Changing a nanobody against BLOC-1 subunit 6

The target is biogenesis of lysosome-related organelles complex 1 (BLOC-1) subunit 6 from Nephila pilipes.

Target sequence: MDSDCSDEDMSSSVNEVSAVLSRIRDFDVSNVDNEIDNLIHFDKCLEISENLDKFIEDINEFNLTNVDYLNKKALILELALKCSKRLNVLNHHELQQHLNHKDHELHLLKERLTAIENKLITAAEIQPINPTPKTNKIKRNKISPLKQQGKKAKLTNQSSPQLLSS

Starting nanobody, numbered sequentially along the chain: QVQLVESGGGSAQPGGSLRLSCAVSGSGFDVYAAGWFRQAPGKQRELVARIRGNRGRTNYADSVKGRFTISRDNGWNTVYLQSNSLKPEDSAVYYCNVLVIGIRSLDPYEYWGQGTQVTVSS

Predicted complex (target, then binder):
């Protein structure tokens, strides 16, 4: 199926403009609308959003007053808005998943800390006749910097958490 | 119906300048692209310059880059070709071409002027 286009410049000029207008005429708004409704992955939604934005740039190349053209342009612009809103929803879901994971990690760490604290209380309640000296062996713990931070850094409430950027 | 009236052709000396104009009139259409083409005796018609869209994107034949400038007014009522540093090789009939869309059609239509002669003496 080889095609060799060697037509004159005038045919090329008509074909170039006609191709852009044909893309607008043939654009299946309903199909893309349904595709956006079924998006579940941020990266795929972003790809569609970028393709729509590029198509809108091609559309804006022309400032036509034809009513059917303007109506189709408006539908495509509505799809671009819809896609942007879907992108925001998917971004929120990804952020919430990250927050839930961190919250779960924190919960697990708090449980481990409680268990260690209970073991220390139990060891203190079982007083040996000759208690073991508690000197310097604690300095070889892997976690010594965290102990220092947790006890001394109680600031008054600063009231200004870091800005969330959108 | 579209009507195209070309003007500004004529004779020039080498190194001289001419400004071609294409007046576009009529009703029931929008213009979205325009161009200037030329045809010398015994040769095929060739694109000289084209201007397209709201931003006025331009395209030029290599043989005229830096010497010729296509432009138009905001309403597409007139399309110009400012032709500087003319050479004898620029001698040809120059045609204005516009691409339009009608109020009720999405298909483009092409209209051509009658042509205006440009002659650069040797």
């Amino acid at each position: 199926m080889d095609s060799d286009c060697s037509d004159e410049d005038m045919s090329s000029s008509v074909n170039e403009v006609s191709a852009v207008l044909s893309r607008i005429r043939d654009f299946d708004v309903s199909n893309v609308d349904n595709e956006i409704d079924n998006l579940i992955h941020f990266d795929k939604c972003l790809e569609i959003s970028e393709n729509l934005d590029k198509f809108i740039e091609d559309i804006n190349e022309f400032n036509l007053t034809n009513v059917d053209y303007l109506n189709k342009k408006a539908l495509i612009l509505e799809l671009a808005l819809k896609c942007s809103k879907r992108l925001n929803v998917l971004n929120h879901h990804e952020l919430q998943q990250h927050l839930n994971h961190k919250d779960h990690e924190l919960h697990l760490l708090k449980e481990r800390l409680t268990a260690i604290e209970n073991k220390l209380i139990t060891a203190a309640e079982i007083q040996p006749i000759n208690p073991t000296p508690k000197t310097n062996k604690i300095k070889r713990n892997k976690i010594s910097p965290l102990k220092q931070q947790g006890k001394k850094a109680k600031l008054t409430n600063q009231s200004s958490p870091q800005l969330l950027s959108s | 119906q579209v009507q195209l009236v070309e003007s500004g052709g004529g004779s020039a000396q080498p190194g001289g300048s001419l400004r071609l104009s294409c007046a576009v009139s009529g009703s029931g259409f929008d213009v979205y692209a325009a161009g200037w083409f030329r045809q010398a005796p015994g040769k095929q018609r060739e694109l000289v310059a084209r201007i397209r869209g709201n931003r006025g994107r331009t395209n030029y034949a290599d043989s005229v880059k830096g010497r010729f400038t296509i432009s138009r007014d905001n309403g597409w009522n007139t399309v110009y070709l400012q032709s500087n540093s003319l050479k004898p090789e620029d001698s040809a009939v120059y045609y204005c071409n516009v691409l339009v869309i009608g109020i009720r059609s999405l298909d483009p239509y092409e209209y051509w002027g009658q042509g205006t002669q440009v002659t650069v003496s040797s």

All structures and binding outcomes here are computed predictions, and none comes from an experiment.

The first variant is G53->A/I101->T/I103->F, one change in the binder's CDR2 loop and two in CDR3. The starting design has no reliable pose, so the old residues have no assignable partners. The predicted call is that binding is down. The variant finds no reliable pose either, leaving no contacts to explain the result, and the starting design stays.

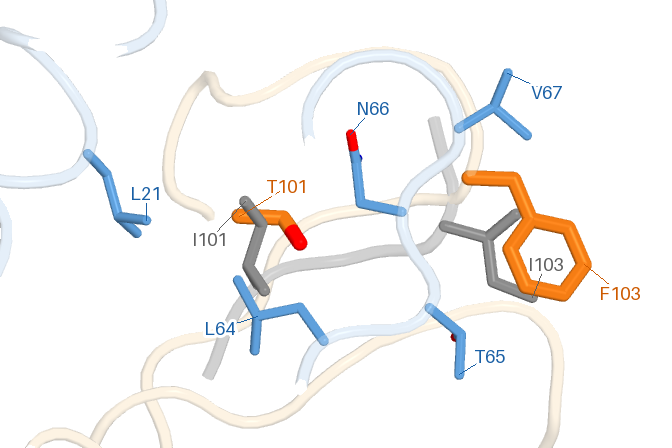
I101->T and I103->F near target L21, L64, T65 and N66, with old side chains gray, new ones orange and target residues blue. Here and below, any dashes link polar atoms that lie close in one sampled model; the discussion ignores those that don't recur across predictions.

L106->S swaps a CDR3 leucine, also without known partners, for a small polar residue. Provided it is present, the binder's hold is predicted to tighten. A credible pose appears, with S106 hydrogen bonding to target N66 and resting against Y69. The hydroxyl may help settle the loop, and this becomes the best design so far.

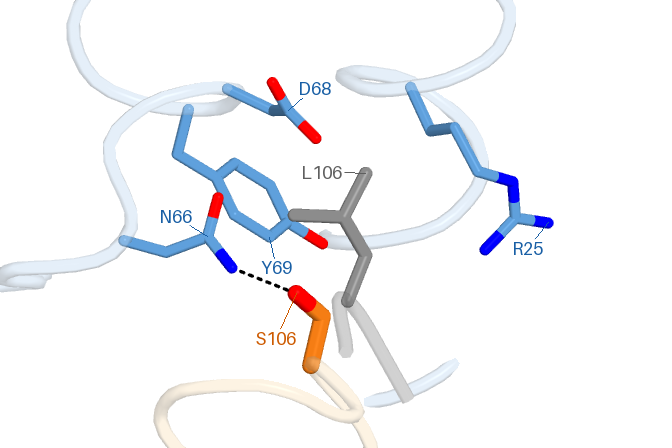
L106->S with target R25, N66, D68 and Y69.

S105->N changes the neighboring serine, which has no lasting target contact. The predicted binding verdict is unfavorable. The pose becomes uncertain, for no reason the contacts reveal, and S105 stays.

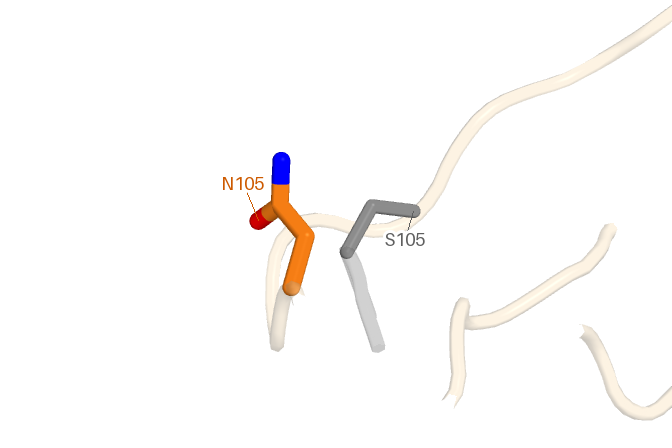
S105->N, with no target residue near enough to draw.

G53->V adds a branched side chain where the CDR2 glycine only grazes target E61. Following this change, the binder is expected to bind much more weakly. No reliable pose remains. Glycine needs little room and allows unusual backbone angles, and this loop may depend on either property.

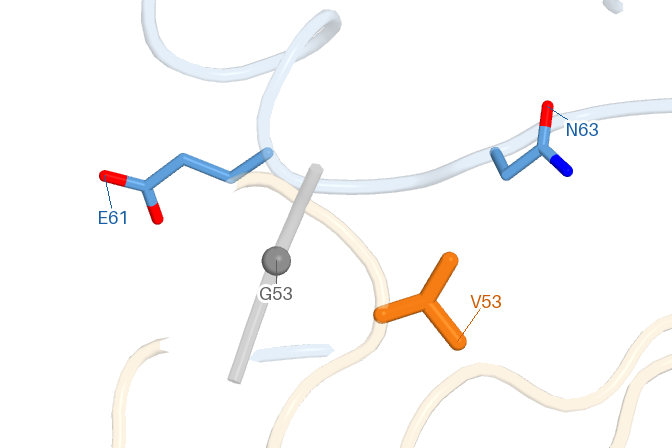
G53->V with target E61 and N63.

G53->V/R55->K/I101->L pairs that valine with two conservative changes. Binder R55 forms a salt bridge with target E61, while I101 nestles against V17, L21, F62 and L64. Here the computed call is that binding is sharply down. The pose is again unresolved. Since valine alone does this, the variant says little about the lysine or leucine, and none is kept.

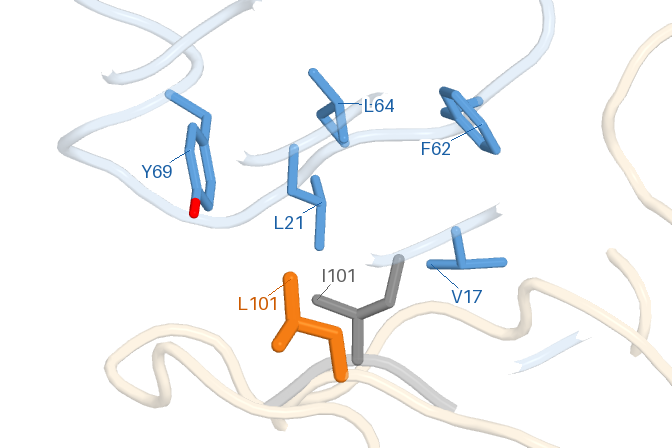
I101->L with target V17, L21, F62, L64 and Y69.

D30->E lengthens a CDR1 side chain that lies against target L64 and hydrogen bonds to T65, including its backbone. With glutamate present, the modelled hold loosens greatly. No dependable pose survives. The charge is unchanged, so the extra methylene probably carries the carboxylate past its partners.

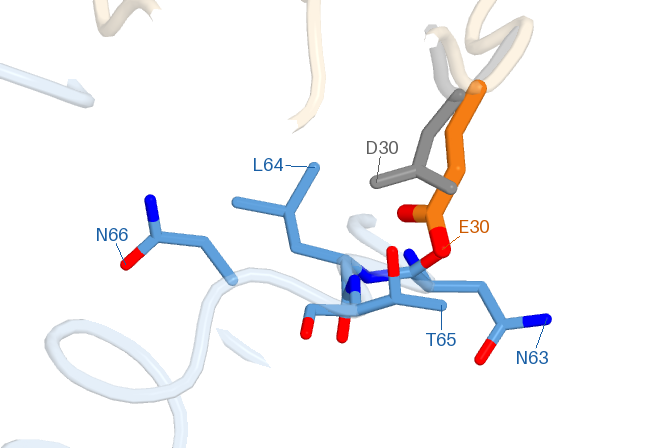
D30->E, laid onto the earlier design's pose, with target N63, L64, T65 and N66.

Y32->R replaces a CDR1 ring that packs against target V17, E61 and F62. The predicted verdict is strongly unfavorable. The model cannot place this binder with confidence. Arginine might pair with E61, but a flexible, charged chain is probably a poor substitute for a ring beside valine and phenylalanine.

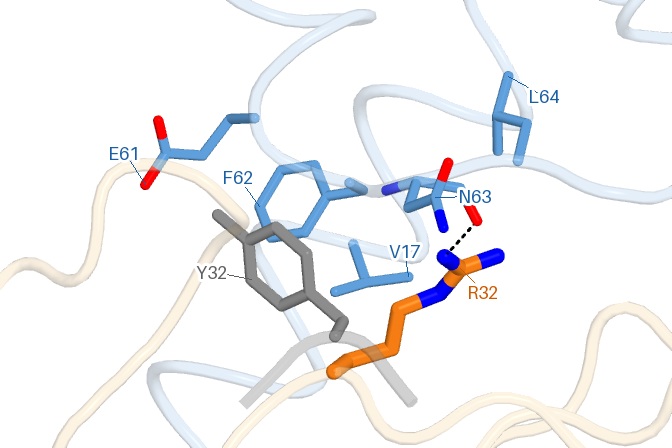
Y32->R with target V17, E61, F62, N63 and L64.

A33->G/S106->L/E110->L trims a CDR1 alanine that has no steady contact and puts two leucines in CDR3. Binder S106 touches target N66 and Y69, and E110 lies on M10 and V14. Following these changes, the binder is predicted to bind much more strongly. G33 makes no steady contact, the restored L106 packs against N66 and Y69, and L110 rests on M10. Removing a charge from a nonpolar patch plausibly helps, though no single change can be credited. The S106 hydrogen bond is evidently dispensable in this setting, and all three changes carry forward.

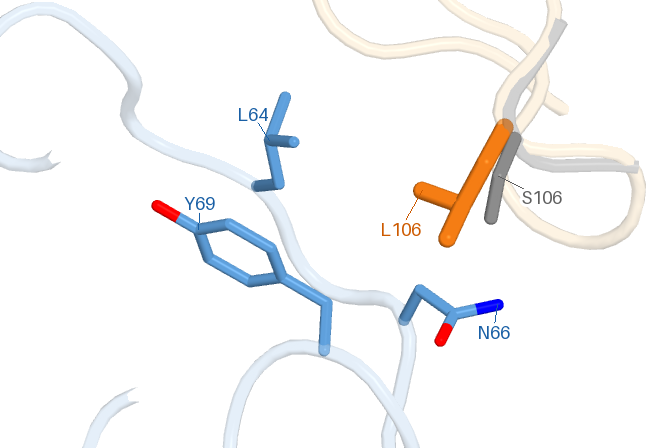
S106->L with target L64, N66 and Y69.

Y32->K/R52->S/P108->A alters all three loops. Binder Y32 sits on target V17, E61 and F62, R52 forms a salt bridge with E16, and P108 lies against V14, V17 and S18. The predicted call is that binding is far down. There is no trustworthy pose. Removing an aromatic ring, a charge pair and a rigid proline together leaves the blame unassigned.

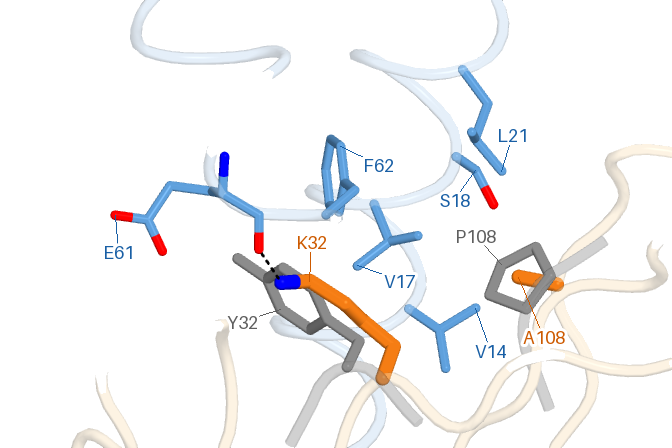
P108->A and Y32->K with target V14, V17, S18, L21, E61 and F62.

R104->E reverses the charge of a CDR3 residue that just brushes target N66. With it present, the binder's grip is expected to hold about steady. E104 brushes N66 just as lightly, suggesting that charge matters little at this edge. The best design so far keeps R104.

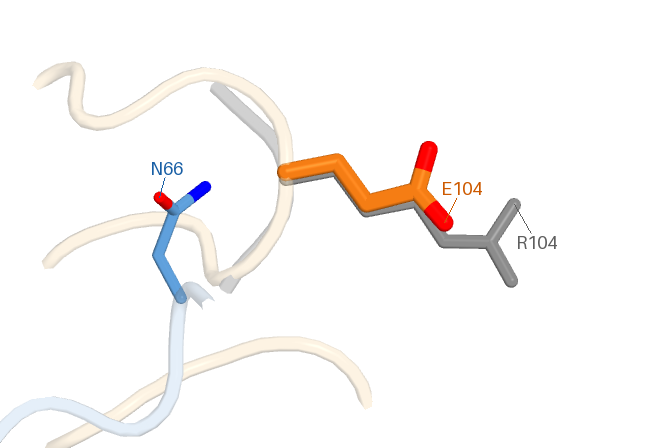
R104->E with target N66.

N54->R/L106->F/P108->V brings in three larger side chains. In CDR2, N54 hydrogen bonds to target E61 and the backbone of N60. Binder L106 touches N66 and Y69, and P108 touches V14, V17 and S18. The computed verdict is heavily unfavorable. F106 reaches additional target residues, including L21, I24 and R25, V108 keeps proline's partners, and binder R50 gains a salt bridge with D9. However, R54 loses the bond to N60, R55 loses packing and a backbone bond to E61, and I101 leaves V17. The added contacts apparently fail to offset the disturbance around E61 and V17.

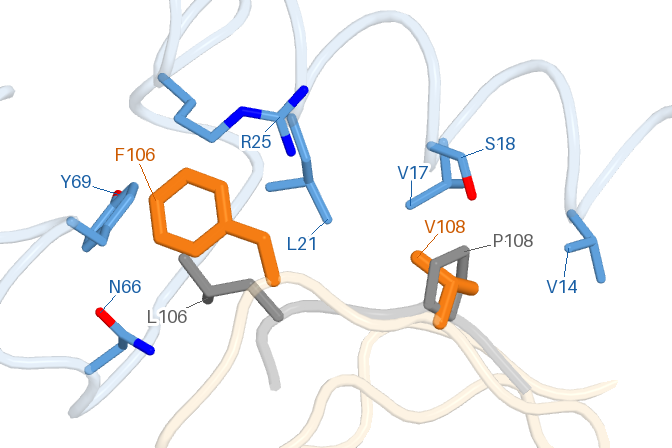
L106->F and P108->V with target V14, V17, S18, L21, R25, N66 and Y69.

G53->P puts a rigid ring at the glycine that skims target E61. Following this change, predicted binding is much weaker. P53 still skims E61, but the pose shifts. Binder N54 loses its backbone bonds to E61, and R52 switches its salt bridge from E16 to E61. As with valine, the loop likely needs glycine's small size or freedom.

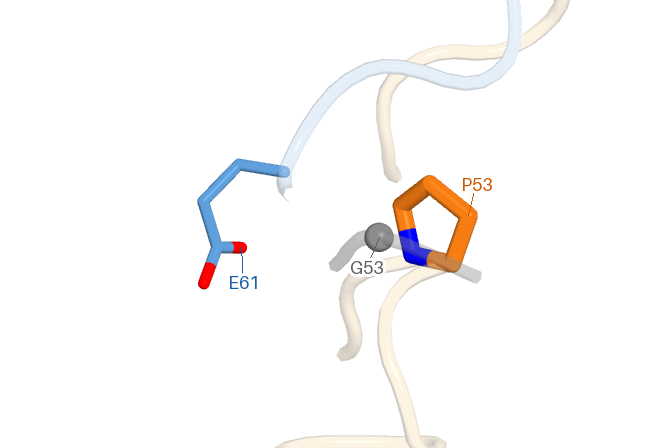
G53->P with target E61, the old binder laid onto the new pose.

G102->R/R104->E/S105->N changes three CDR3 residues, of which only R104 has even a light steady contact, with target N66. The predicted call is that binding is up. R102 has no steady partner, the E104 backbone hydrogen bonds to N66, N105 grazes N66, and binder I103 now packs on T65. Alone, in earlier designs, E104 is predicted to be neutral and N105 harmful, so the gain may come from R102 or from the loop settling as a whole. This becomes the best design so far.

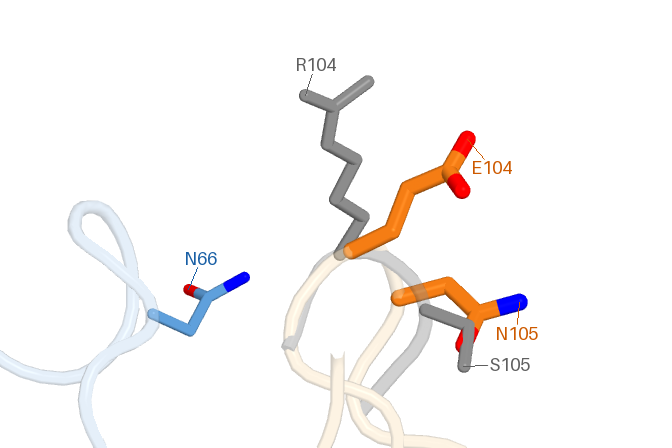
R104->E and S105->N with target N66.

Y32->L offers a nonpolar replacement for the tyrosine against target V17, E61 and F62. With leucine present, the hold is predicted to loosen markedly. L32 keeps V17 and F62 but misses E61, and binder N54 and R55 each lose a backbone bond to E61. Hydrophobicity alone seems insufficient, and the tyrosine may also support the meeting of CDR2 and E61.

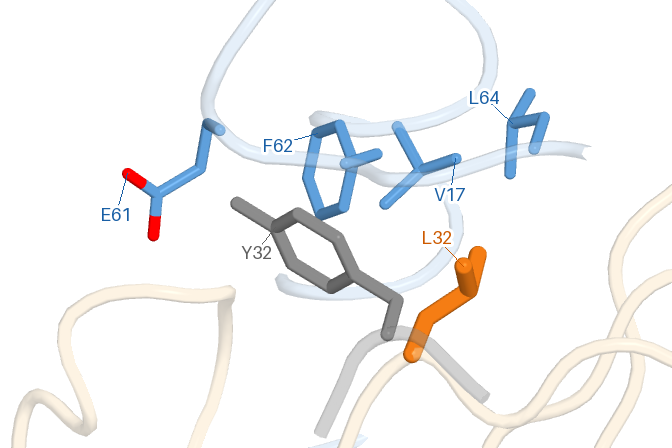
Y32->L with target V17, E61, F62 and L64.

Y32->L/L99->A/L110->D combines that leucine with two CDR3 changes. Binder L99 covers target S13, V14 and V17, and L110 covers M10 and V14. The modelled verdict is very unfavorable. The pose shifts, L32 touches V17, F62 and L64, and A99 and D110 retain only V14. CDR2 loses hydrogen bonds to N60 and E61, although R52 gains a salt bridge with E61. Thinner nonpolar cover on the helix probably hurts, but L32 alone could account for the drop.

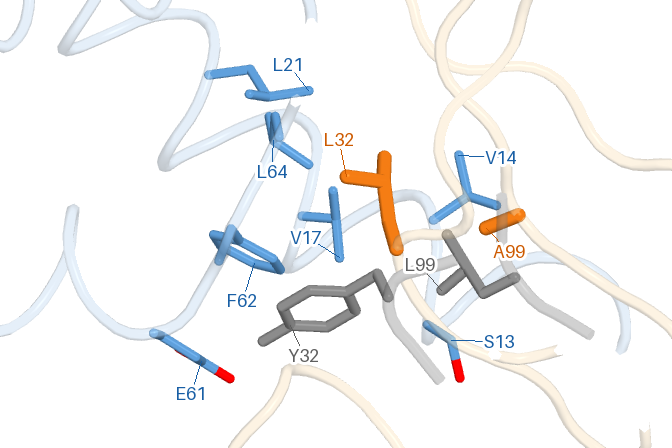
Y32->L and L99->A with target S13, V14, V17, L21, E61, F62 and L64.

L110->V shortens the side chain lying on target M10 and V14. Following this change, the binder is expected to bind about as strongly as before. V110 keeps M10 but loses V14, while framework residue F37 picks up target S6. A smaller nonpolar residue seems adequate here, but with no clear gain, L110 stays.

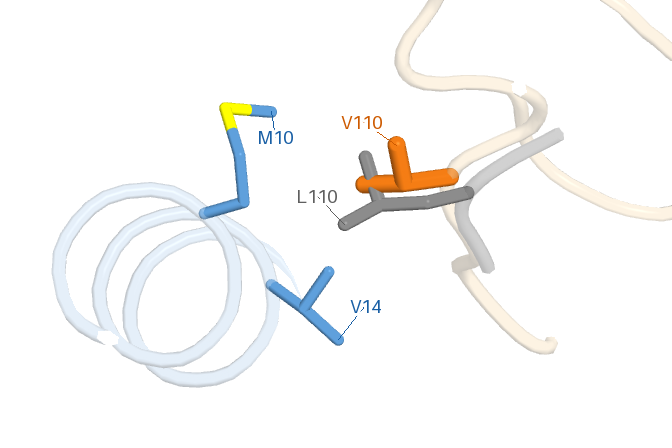
L110->V with target M10 and V14.

R50->T/N54->K/I103->L touches CDR2 and CDR3. Binder R50 hydrogen bonds to target S13, N54 bonds to N60, E61 and F62, and I103 packs on T65 while its backbone bonds to N66. The predicted call is that binding is steeply down. The pose shifts, and T50 contacts D9 and M10 instead. K54 keeps E61 but loses the N60 and F62 backbones, L103 loses T65, and binder L99 leaves V17. New framework contacts with target D7 do not appear to compensate. Like arginine, lysine seems unable to reproduce the short amide's bonds at 54, though neither is tested alone.

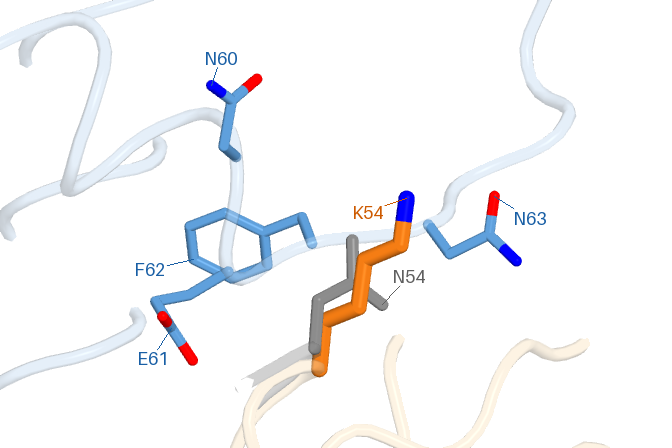
N54->K with target N60, E61, F62 and N63.

The best design overall carries A33->G/G102->R/R104->E/S105->N/E110->L, with position 106 back at leucine. It has a confidently modelled interface and is predicted to bind far better than the start.

Final sequence: QVQLVESGGGSAQPGGSLRLSCAVSGSGFDVYGAGWFRQAPGKQRELVARIRGNRGRTNYADSVKGRFTISRDNGWNTVYLQSNSLKPEDSAVYYCNVLVIRIENLDPYLYWGQGTQVTVSS

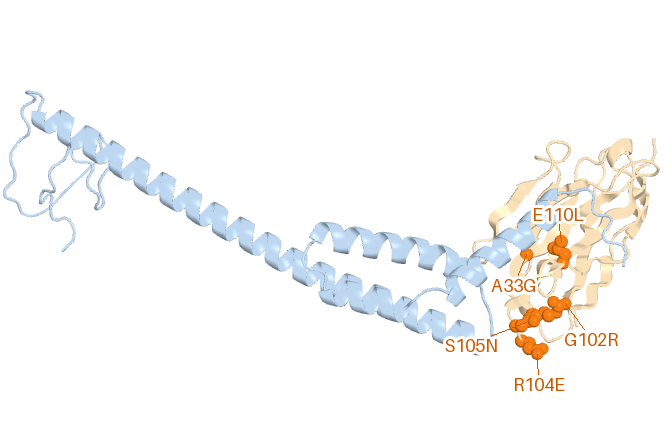
The final complex, with the target pale blue, the binder pale orange and side chains that differ from the start as orange spheres.

The predictions favor a binder that covers the target's helical face from M10 to L21 with nonpolar side chains. Binder L99, I101, P108, L110 and framework F37 provide this cover, with valine tolerated at 110. Position 32 favors tyrosine, which spans target V17, E61 and F62, while L106 rests on N66 and Y69.

Along target N60 to N66, the predictions favor short, well-placed polar groups: binder D30 for T65, N54 for the N60 to F62 backbone, and the backbones of 103 and 104 for N66. Arginines complement the acidic residues, with binder R52 meeting E16 and R55 and R57 meeting E61, while R50 and R52 bond to S13.

The predictions argue against replacing G53, lengthening D30, or giving up the ring at 32. Less certainly, because these changes come only in combinations, they disfavor long basic residues at 54 and acidic ones at 110. Extra contacts at the edges are not favored when they cost the hold on target E61 and V17.